# Changing a minibinder against 3-dehydroquinate dehydratase

The target is 3-dehydroquinate dehydratase.

Target sequence: MKTVTVLNGPNLNMLGLRQPHIYGAATLDDVESLCAETALELGLGIDFRQSNIEGELVSWIQECRGRSSGIIINPAAYTTTSIAILDALLIADQPVIEVHITNIHRREEFRQHSYVSKVATGVICGLGVAGYALALRAMAGILADQQEDDE

Starting binder: GVTIAVNVQFDLRAPLSTIIVEAEDKDGREYAVVVKIRAPNEKGEVPVRFRIYRKNPKTGKYRKVATINATVKPKDGETIEFVLKFEDPDNQ

This is the structural model for those sequences.
């Protein structure tokens, strides 16, 4: 069973409690449940984590090298600021899918530029928490294609 | 009832952590266990929730059969074996 690491940046631990008219009523626990059930359906393992601390996310991304097969990341506020996360994702040497609950391209200008997108295989934004499940399905396809190339 | 064992390694720096662990019972029935690990409280106690899914051997699909809650006081990096006992209605 291949494992996909799902990482969540700052303030996502408060999902569903603040600004539900922007982010919806789903909690991070609901996102976790959705990811676990989607991963089971796809025959994937998951490692689902959240941190408000940039350095902790960096260290976890480094640990993915040689331990997980792909990374799904919602970097939250670190989207626009973190070269450290970008560099860590390059070190992890595996497919990356970037997820945002909202469509960041319809929000404030300062939210519209992503360092993570420079290394991500793909970006899913604006589809709510369902974007996480879609990312897992896309990752399953990416990993299946890699198995064929490793013949 | 059904008995399975799962091993969980604790990373106490991850305040919300969820993993999937595969297990079998004594008769070779396959289960997947979704383990949710919460942050330690002030006493170092960690709530852990096990959601147990049975794999249908004919279709490969999973159905939820049990939820078990536990509290443990692990050291960071410690692996604990949990022996989970539950009822699976399809086992009679």
């Amino acid at each position: 069973m291949k494992t996909v690491t799902v990482l969540n940046g700052p303030n996502l631990n408060m999902l569903g409690l603040r600004q539900p008219h922007i982010y919806g009523a789903a909690t991070l626990d609901d996102v976790e449940s959705l990811c676990a059930e989607t991963a089971l359906e796809l025959g994937l393992g998951i490692d689902f984590r959240q941190s408000n601390i940039e350095g902790e996310l960096v260290s976890w991304i480094q640990e993915c090298r040689g331990r997980s097969s792909g990374i799904i990341i919602n970097p939250a506020a670190y989207t626009t600021t973190s070269i450290a996360i970008l560099d860590a994702l390059l070190i992890a040497d595996q497919p990356v899918i970037e997820v945002h609950i909202t469509n960041i391209h319809r929000r404030e200008e300062f939210r519209q530029h992503s360092y993570v997108s420079k290394v991500a295989t793909g970006v899913i934004c604006g589809l709510g928490v369902a974007g996480y499940a879609l990312a897992l399905r896309a990752m399953a396809g990416i990993l299946a294609d890699q198995q064929e190339d490793d013949e | 009832g059904v008995t399975i064992a799962v091993n969980v390694q604790f990373d106490l720096r991850a305040p919300l952590s969820t993993i999937i662990v595969e297990a079998e019972d004594k008769d070779g029935r396959e289960y997947a266990v979704v383990v949710k690990i919460r942050a330690p409280n002030e006493k170092g106690e960690v709530p852990v929730r096990f959601r147990i899914y049975r794999k249908n051997p004919k279709t490969g699909k999973y159905r939820k059969v049990a939820t078990i809650n536990a509290t443990v006081k692990p050291k960071d990096g410690e692996t604990i074996e949990f022996v989970l006992k539950f009822e699976d209605p399809d086992n009679q």

All structures are predicted, and every effect comes from comparing modelled interfaces rather than from measurement.

## V34K

Binder V34, in strand 3, rests against A36 on a target helix. With lysine in its place, computed binding drops sharply, and the change is discarded. No reliable bound arrangement emerges, probably because a long, charged side chain fits poorly against this nonpolar spot.

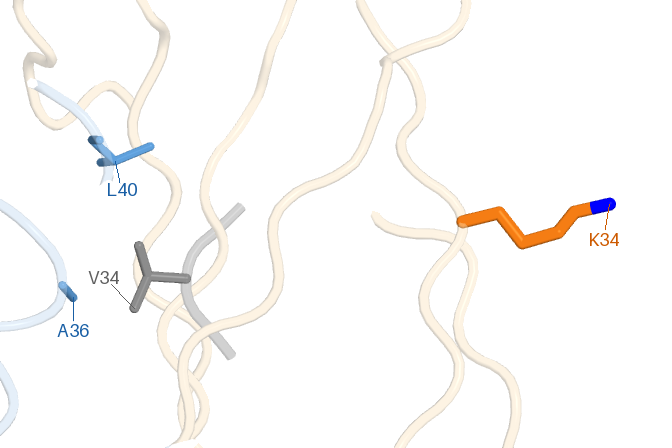
V34K laid onto the earlier pose near target A36 and L40, with the old side chain gray, the new one orange and target residues blue. The close-ups each come from a single predicted structure, whose polar contacts are dashed; some don't hold up in repeat predictions, and the text doesn't count them.

## D11N

Binder loop residue D11 forms a salt bridge with target R49 but lies near the like charge of target E63. Neutral asparagine leaves predicted affinity about the same, so D11 stays. N11 makes no lasting target contact; losing an attraction and a repulsion together may balance out.

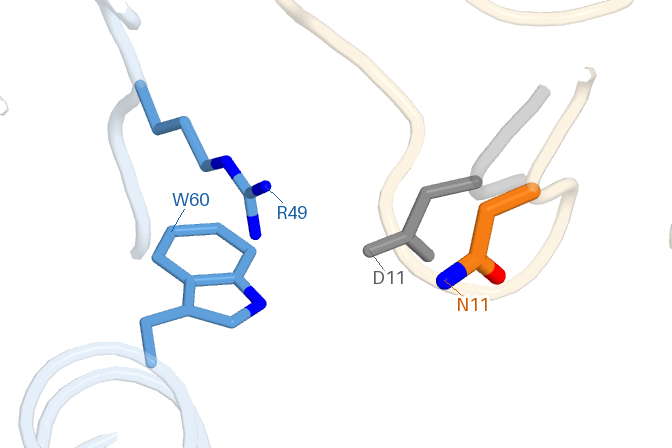
D11N with target R49 and W60.

## K36R

In binder strand 3, K36 forms salt bridges with target D29 and E32. Arginine performs comparably in silico and is not adopted. It bridges only to D29, and binder R38 replaces binder R49 as another partner of that aspartate.

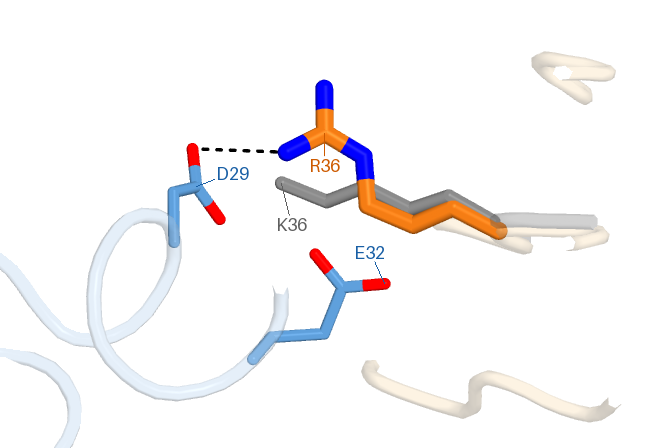
K36R with target D29 and E32.

## K36E

Glutamate reverses the charge that binder K36 presents to target D29 and E32. Computed binding hardly moves, and lysine stays. The new carboxylate sits near target E32, while binder R38 again takes over from binder R49 at D29. Neighbouring arginines may make a positive charge at position 36 dispensable.

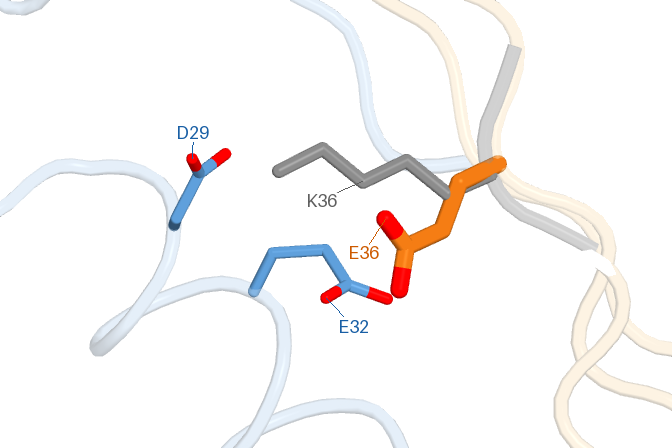
K36E beside target D29 and E32.

## I20Y

Binder I20, in strand 2, nestles against target L40 and I46. Changing it to tyrosine makes predicted binding far weaker, so the variant is dropped. The model finds no convincing placement for the binder, which suggests that the ring is too large for the space between the target's helix and strand.

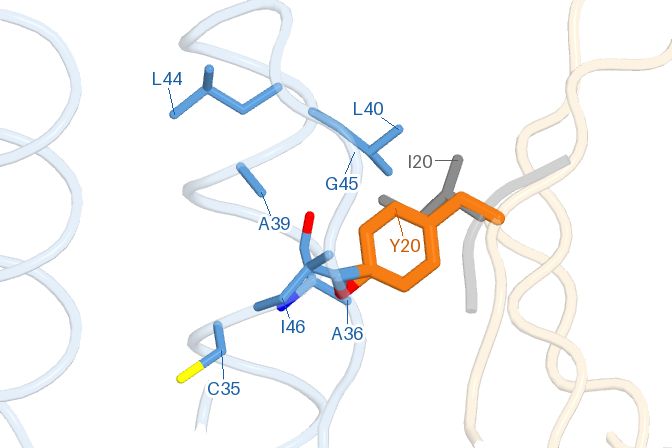
I20Y among target residues including A36, L40, G45 and I46.

## Y53H

Y53, in binder strand 4, hydrogen bonds to target E37 and leans on target L40. With histidine the modelled interface improves, giving a new best design so far. H53 keeps the L40 contact without the E37 bond, and binder I20 gains a backbone hydrogen bond with target I46. The smaller ring may let the two strands pair more closely.

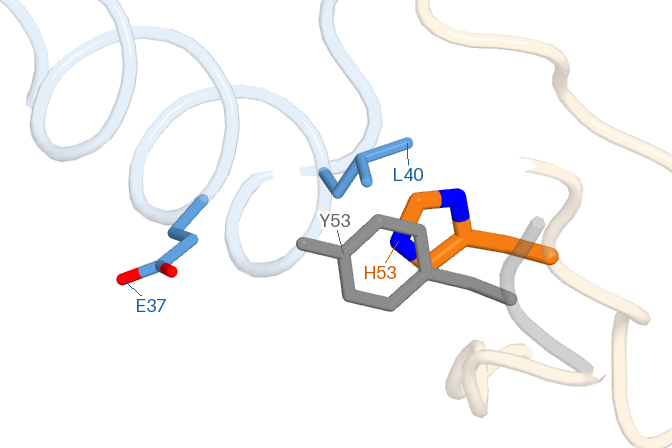
Y53H with target E37 and L40.

## A14G

Binder loop residue A14 touches target W60, and glycine removes its methyl group. The variant underperforms in silico and is set aside. G14 has no stable contact, and the backbone bond between binder I20 and target I46 disappears, although binder P15 now reaches target R49 and W60. Lost packing and a more flexible loop are both plausible causes.

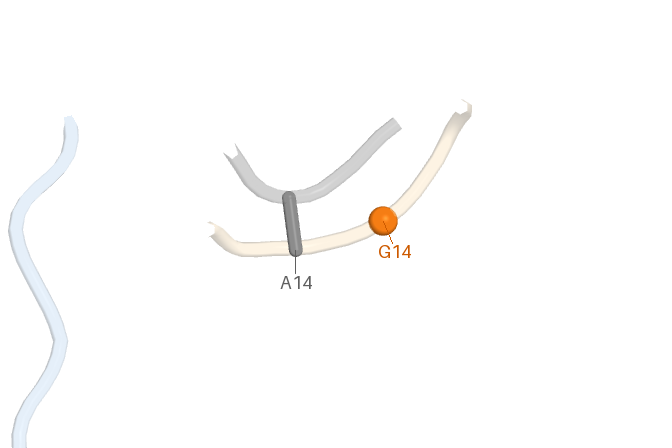
A14G, with the old binder laid onto the new pose.

## L16F

In the same binder loop, L16 lies against target L28. Phenylalanine gives higher predicted affinity and joins Y53H in the best design so far. F16 still meets L28, perhaps covering it more fully. Elsewhere, binder E22 gains a hydrogen bond to the backbone of target M1, while binder R51 loses its bond to target S33.

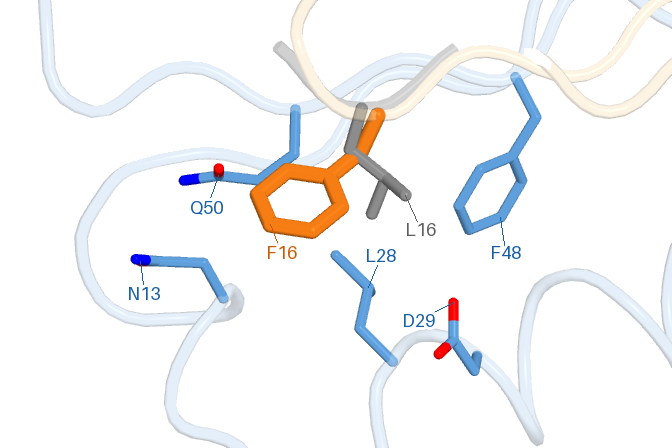
L16F with target N13, L28, D29, F48 and Q50.

## I19T

Binder I19, in strand 2, lies across target D47. When it becomes threonine, the modelled interface deteriorates severely, so isoleucine stays. No dependable complex is predicted. Both residues favor strands, so the likelier cause is the loss of nonpolar bulk, whether against the target or within the binder.

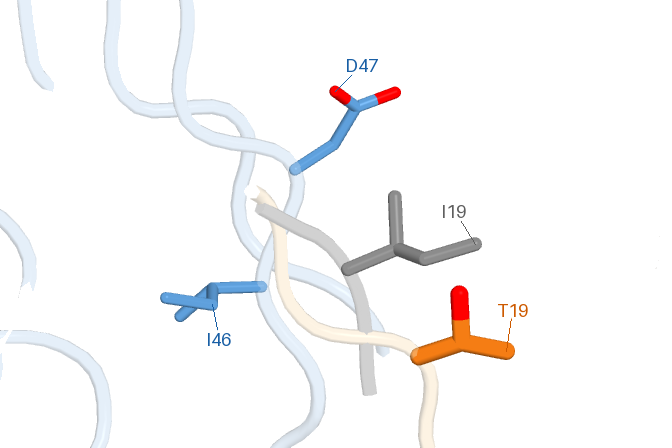
I19T laid onto the earlier pose near target I46 and D47.

## Y62A

In the best design so far, Y62 in binder strand 5 contacts target M1 and L40. Computed binding goes down with alanine, and the change is rejected. A62 holds neither contact, presumably because a methyl group cannot reach the hydrophobic patch that the ring covers.

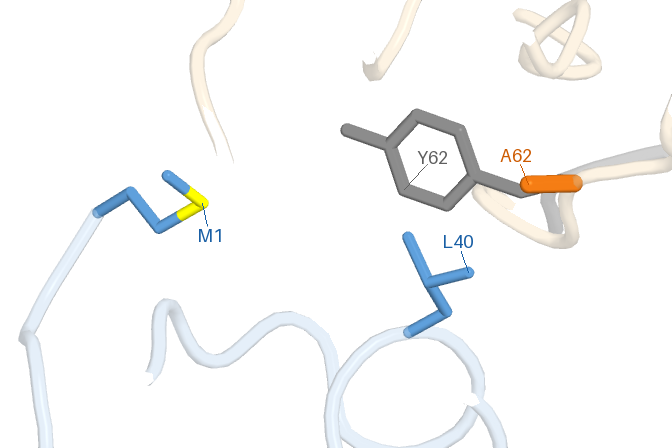
Y62A with target M1 and L40.

## E22R

Binder E22, in strand 2, rests on target M1 and hydrogen bonds to its backbone. Predicted binding is weaker with arginine, so glutamate remains. R22 still touches M1 but loses the bond, and binder Y62 loses its own contact with M1. A positive side chain may be less suited to the target's amino terminus.

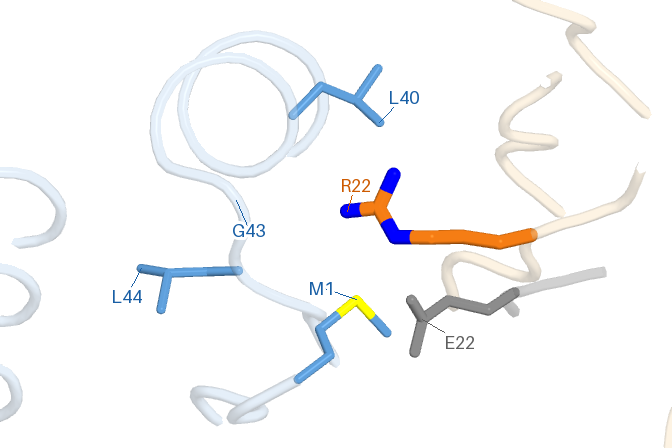
E22R with target M1, L40, G43 and L44.

## T18S

T18, in binder strand 2, touches and hydrogen bonds to target E32, while its backbone pairs with target F48. Serine leaves the modelled interface essentially unchanged and is not carried forward. All these contacts persist, suggesting that threonine's methyl group contributes little.

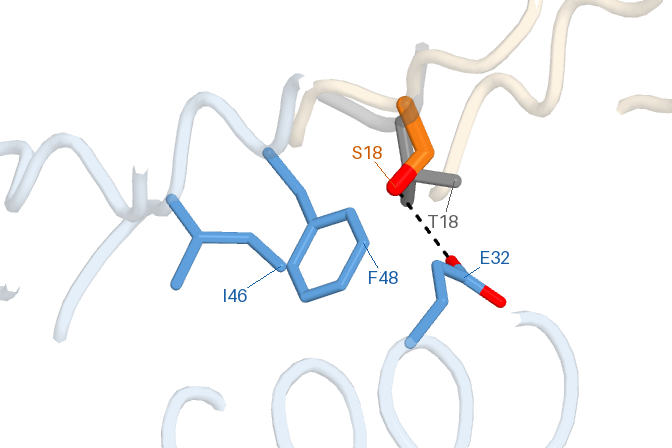
T18S with target E32, I46 and F48.

## I20T

Binder I20 now contacts target L40, G45 and I46 and pairs with the I46 backbone. Threonine outperforms it in silico and enters the best design so far. T20 gives up packing against L40 and I46, keeps the G45 contact and backbone pairing, and adds a side-chain hydrogen bond to the I46 backbone. Binder D11 loses its salt bridge with target R49. Unlike bulky tyrosine, threonine seems compact enough to place a hydroxyl at the strand edge.

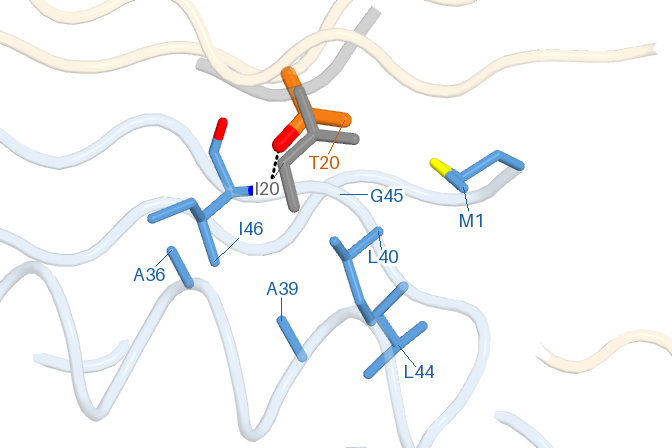
I20T among target residues including L40, G45 and I46.

## V34I

At this stage, binder V34 only grazes target A36 and L40. Enlarging it to isoleucine makes no appreciable difference to predicted affinity, and valine stays. I34 settles against A36, while binder E22 loses its hydrogen bond to target M1. The site appears to tolerate modest nonpolar growth, in contrast to lysine.

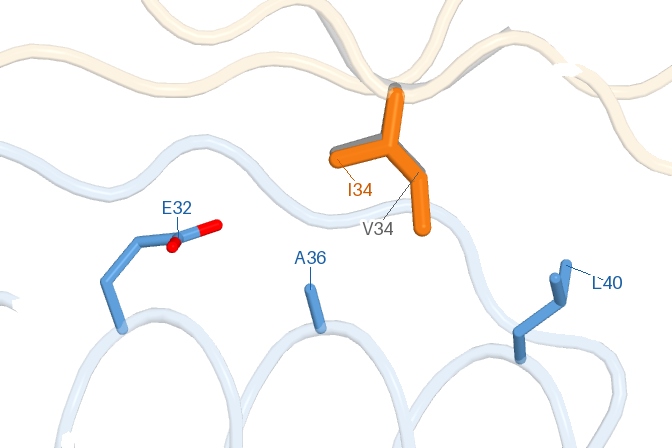
V34I with target E32, A36 and L40.

## S17R

Binder S17, in strand 2, makes only glancing contact with target F48 and R49. With arginine, computed binding goes up, and the change is kept. R17 forms a salt bridge with target D47 and lies along target R49. These gains apparently outweigh the nearness of the two positive charges and the loss of hydrogen bonds from binder F16 and E22 to the backbones of target Q50 and M1, respectively.

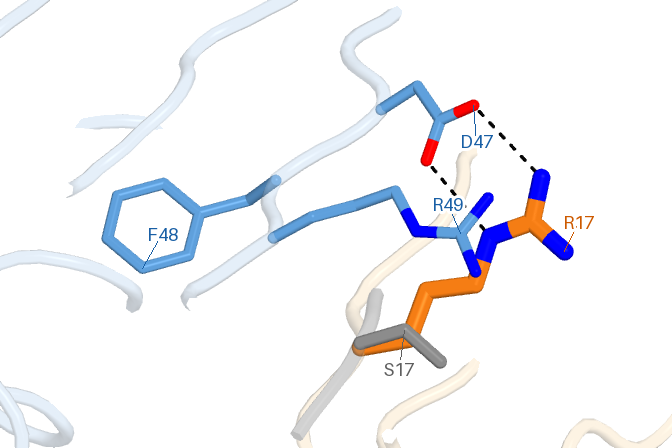
S17R with target D47, F48 and R49.

## A32E

Binder A32, in strand 3, just brushes target M1 and L40. Predicted affinity is lower with glutamate, so alanine is retained. The new side chain presses against M1, while binder E22 trades its packing there for a hydrogen bond. Placing a charge beside this hydrophobic patch may cost more than the added contact returns.

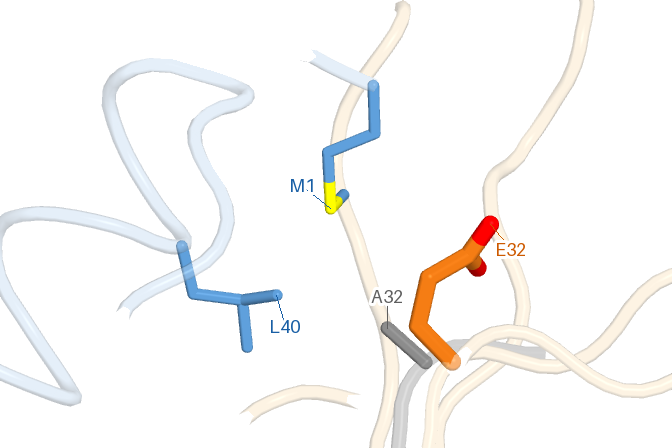
A32E with target M1 and L40.

## L16F/S17R/I20T/Y53H

The best design overall carries L16F/S17R/I20T/Y53H. Its predicted binding is far stronger than that of the starting binder, and its interface is modelled with confidence.

Final binder: GVTIAVNVQFDLRAPFRTITVEAEDKDGREYAVVVKIRAPNEKGEVPVRFRIHRKNPKTGKYRKVATINATVKPKDGETIEFVLKFEDPDNQ

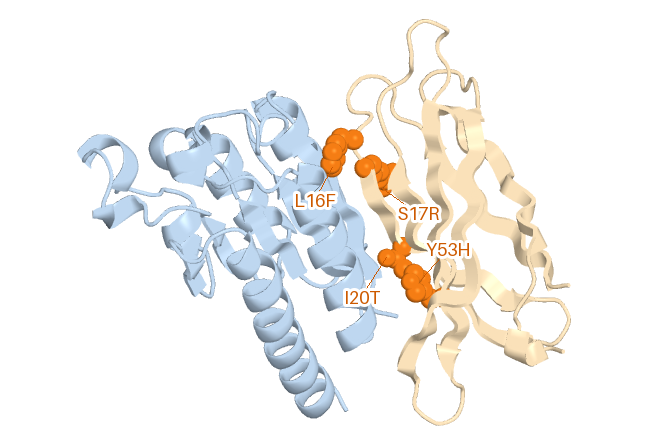
The final complex, with the target pale blue, the binder pale orange and changed side chains as orange spheres.

## What the predictions favor

The predictions favor a binder whose strand 2 pairs with the target backbone at I46 and F48. Along that binder strand, they prefer arginine at 17 to reach target D47, isoleucine at 19, compact threonine at 20, and glutamate over arginine at 22. Either threonine or serine at 18 supplies a hydroxyl for target E32.

Packing flanks the paired strands. At one end, binder A14 meets target W60 and binder F16 covers target L28. At the other, binder H53 and Y62 set their rings against target L40, with Y62 also reaching M1. Binder K36, R38 and R51 complement the acidic target pair D29 and E32, although position 36 tolerates even charge reversal.

The changes to avoid most, judging by computed binding, are a large ring at binder position 20, lysine at 34 and a smaller polar residue at 19. Glutamate at 32 and trimming the side chains at 14 or 62 are also disfavored.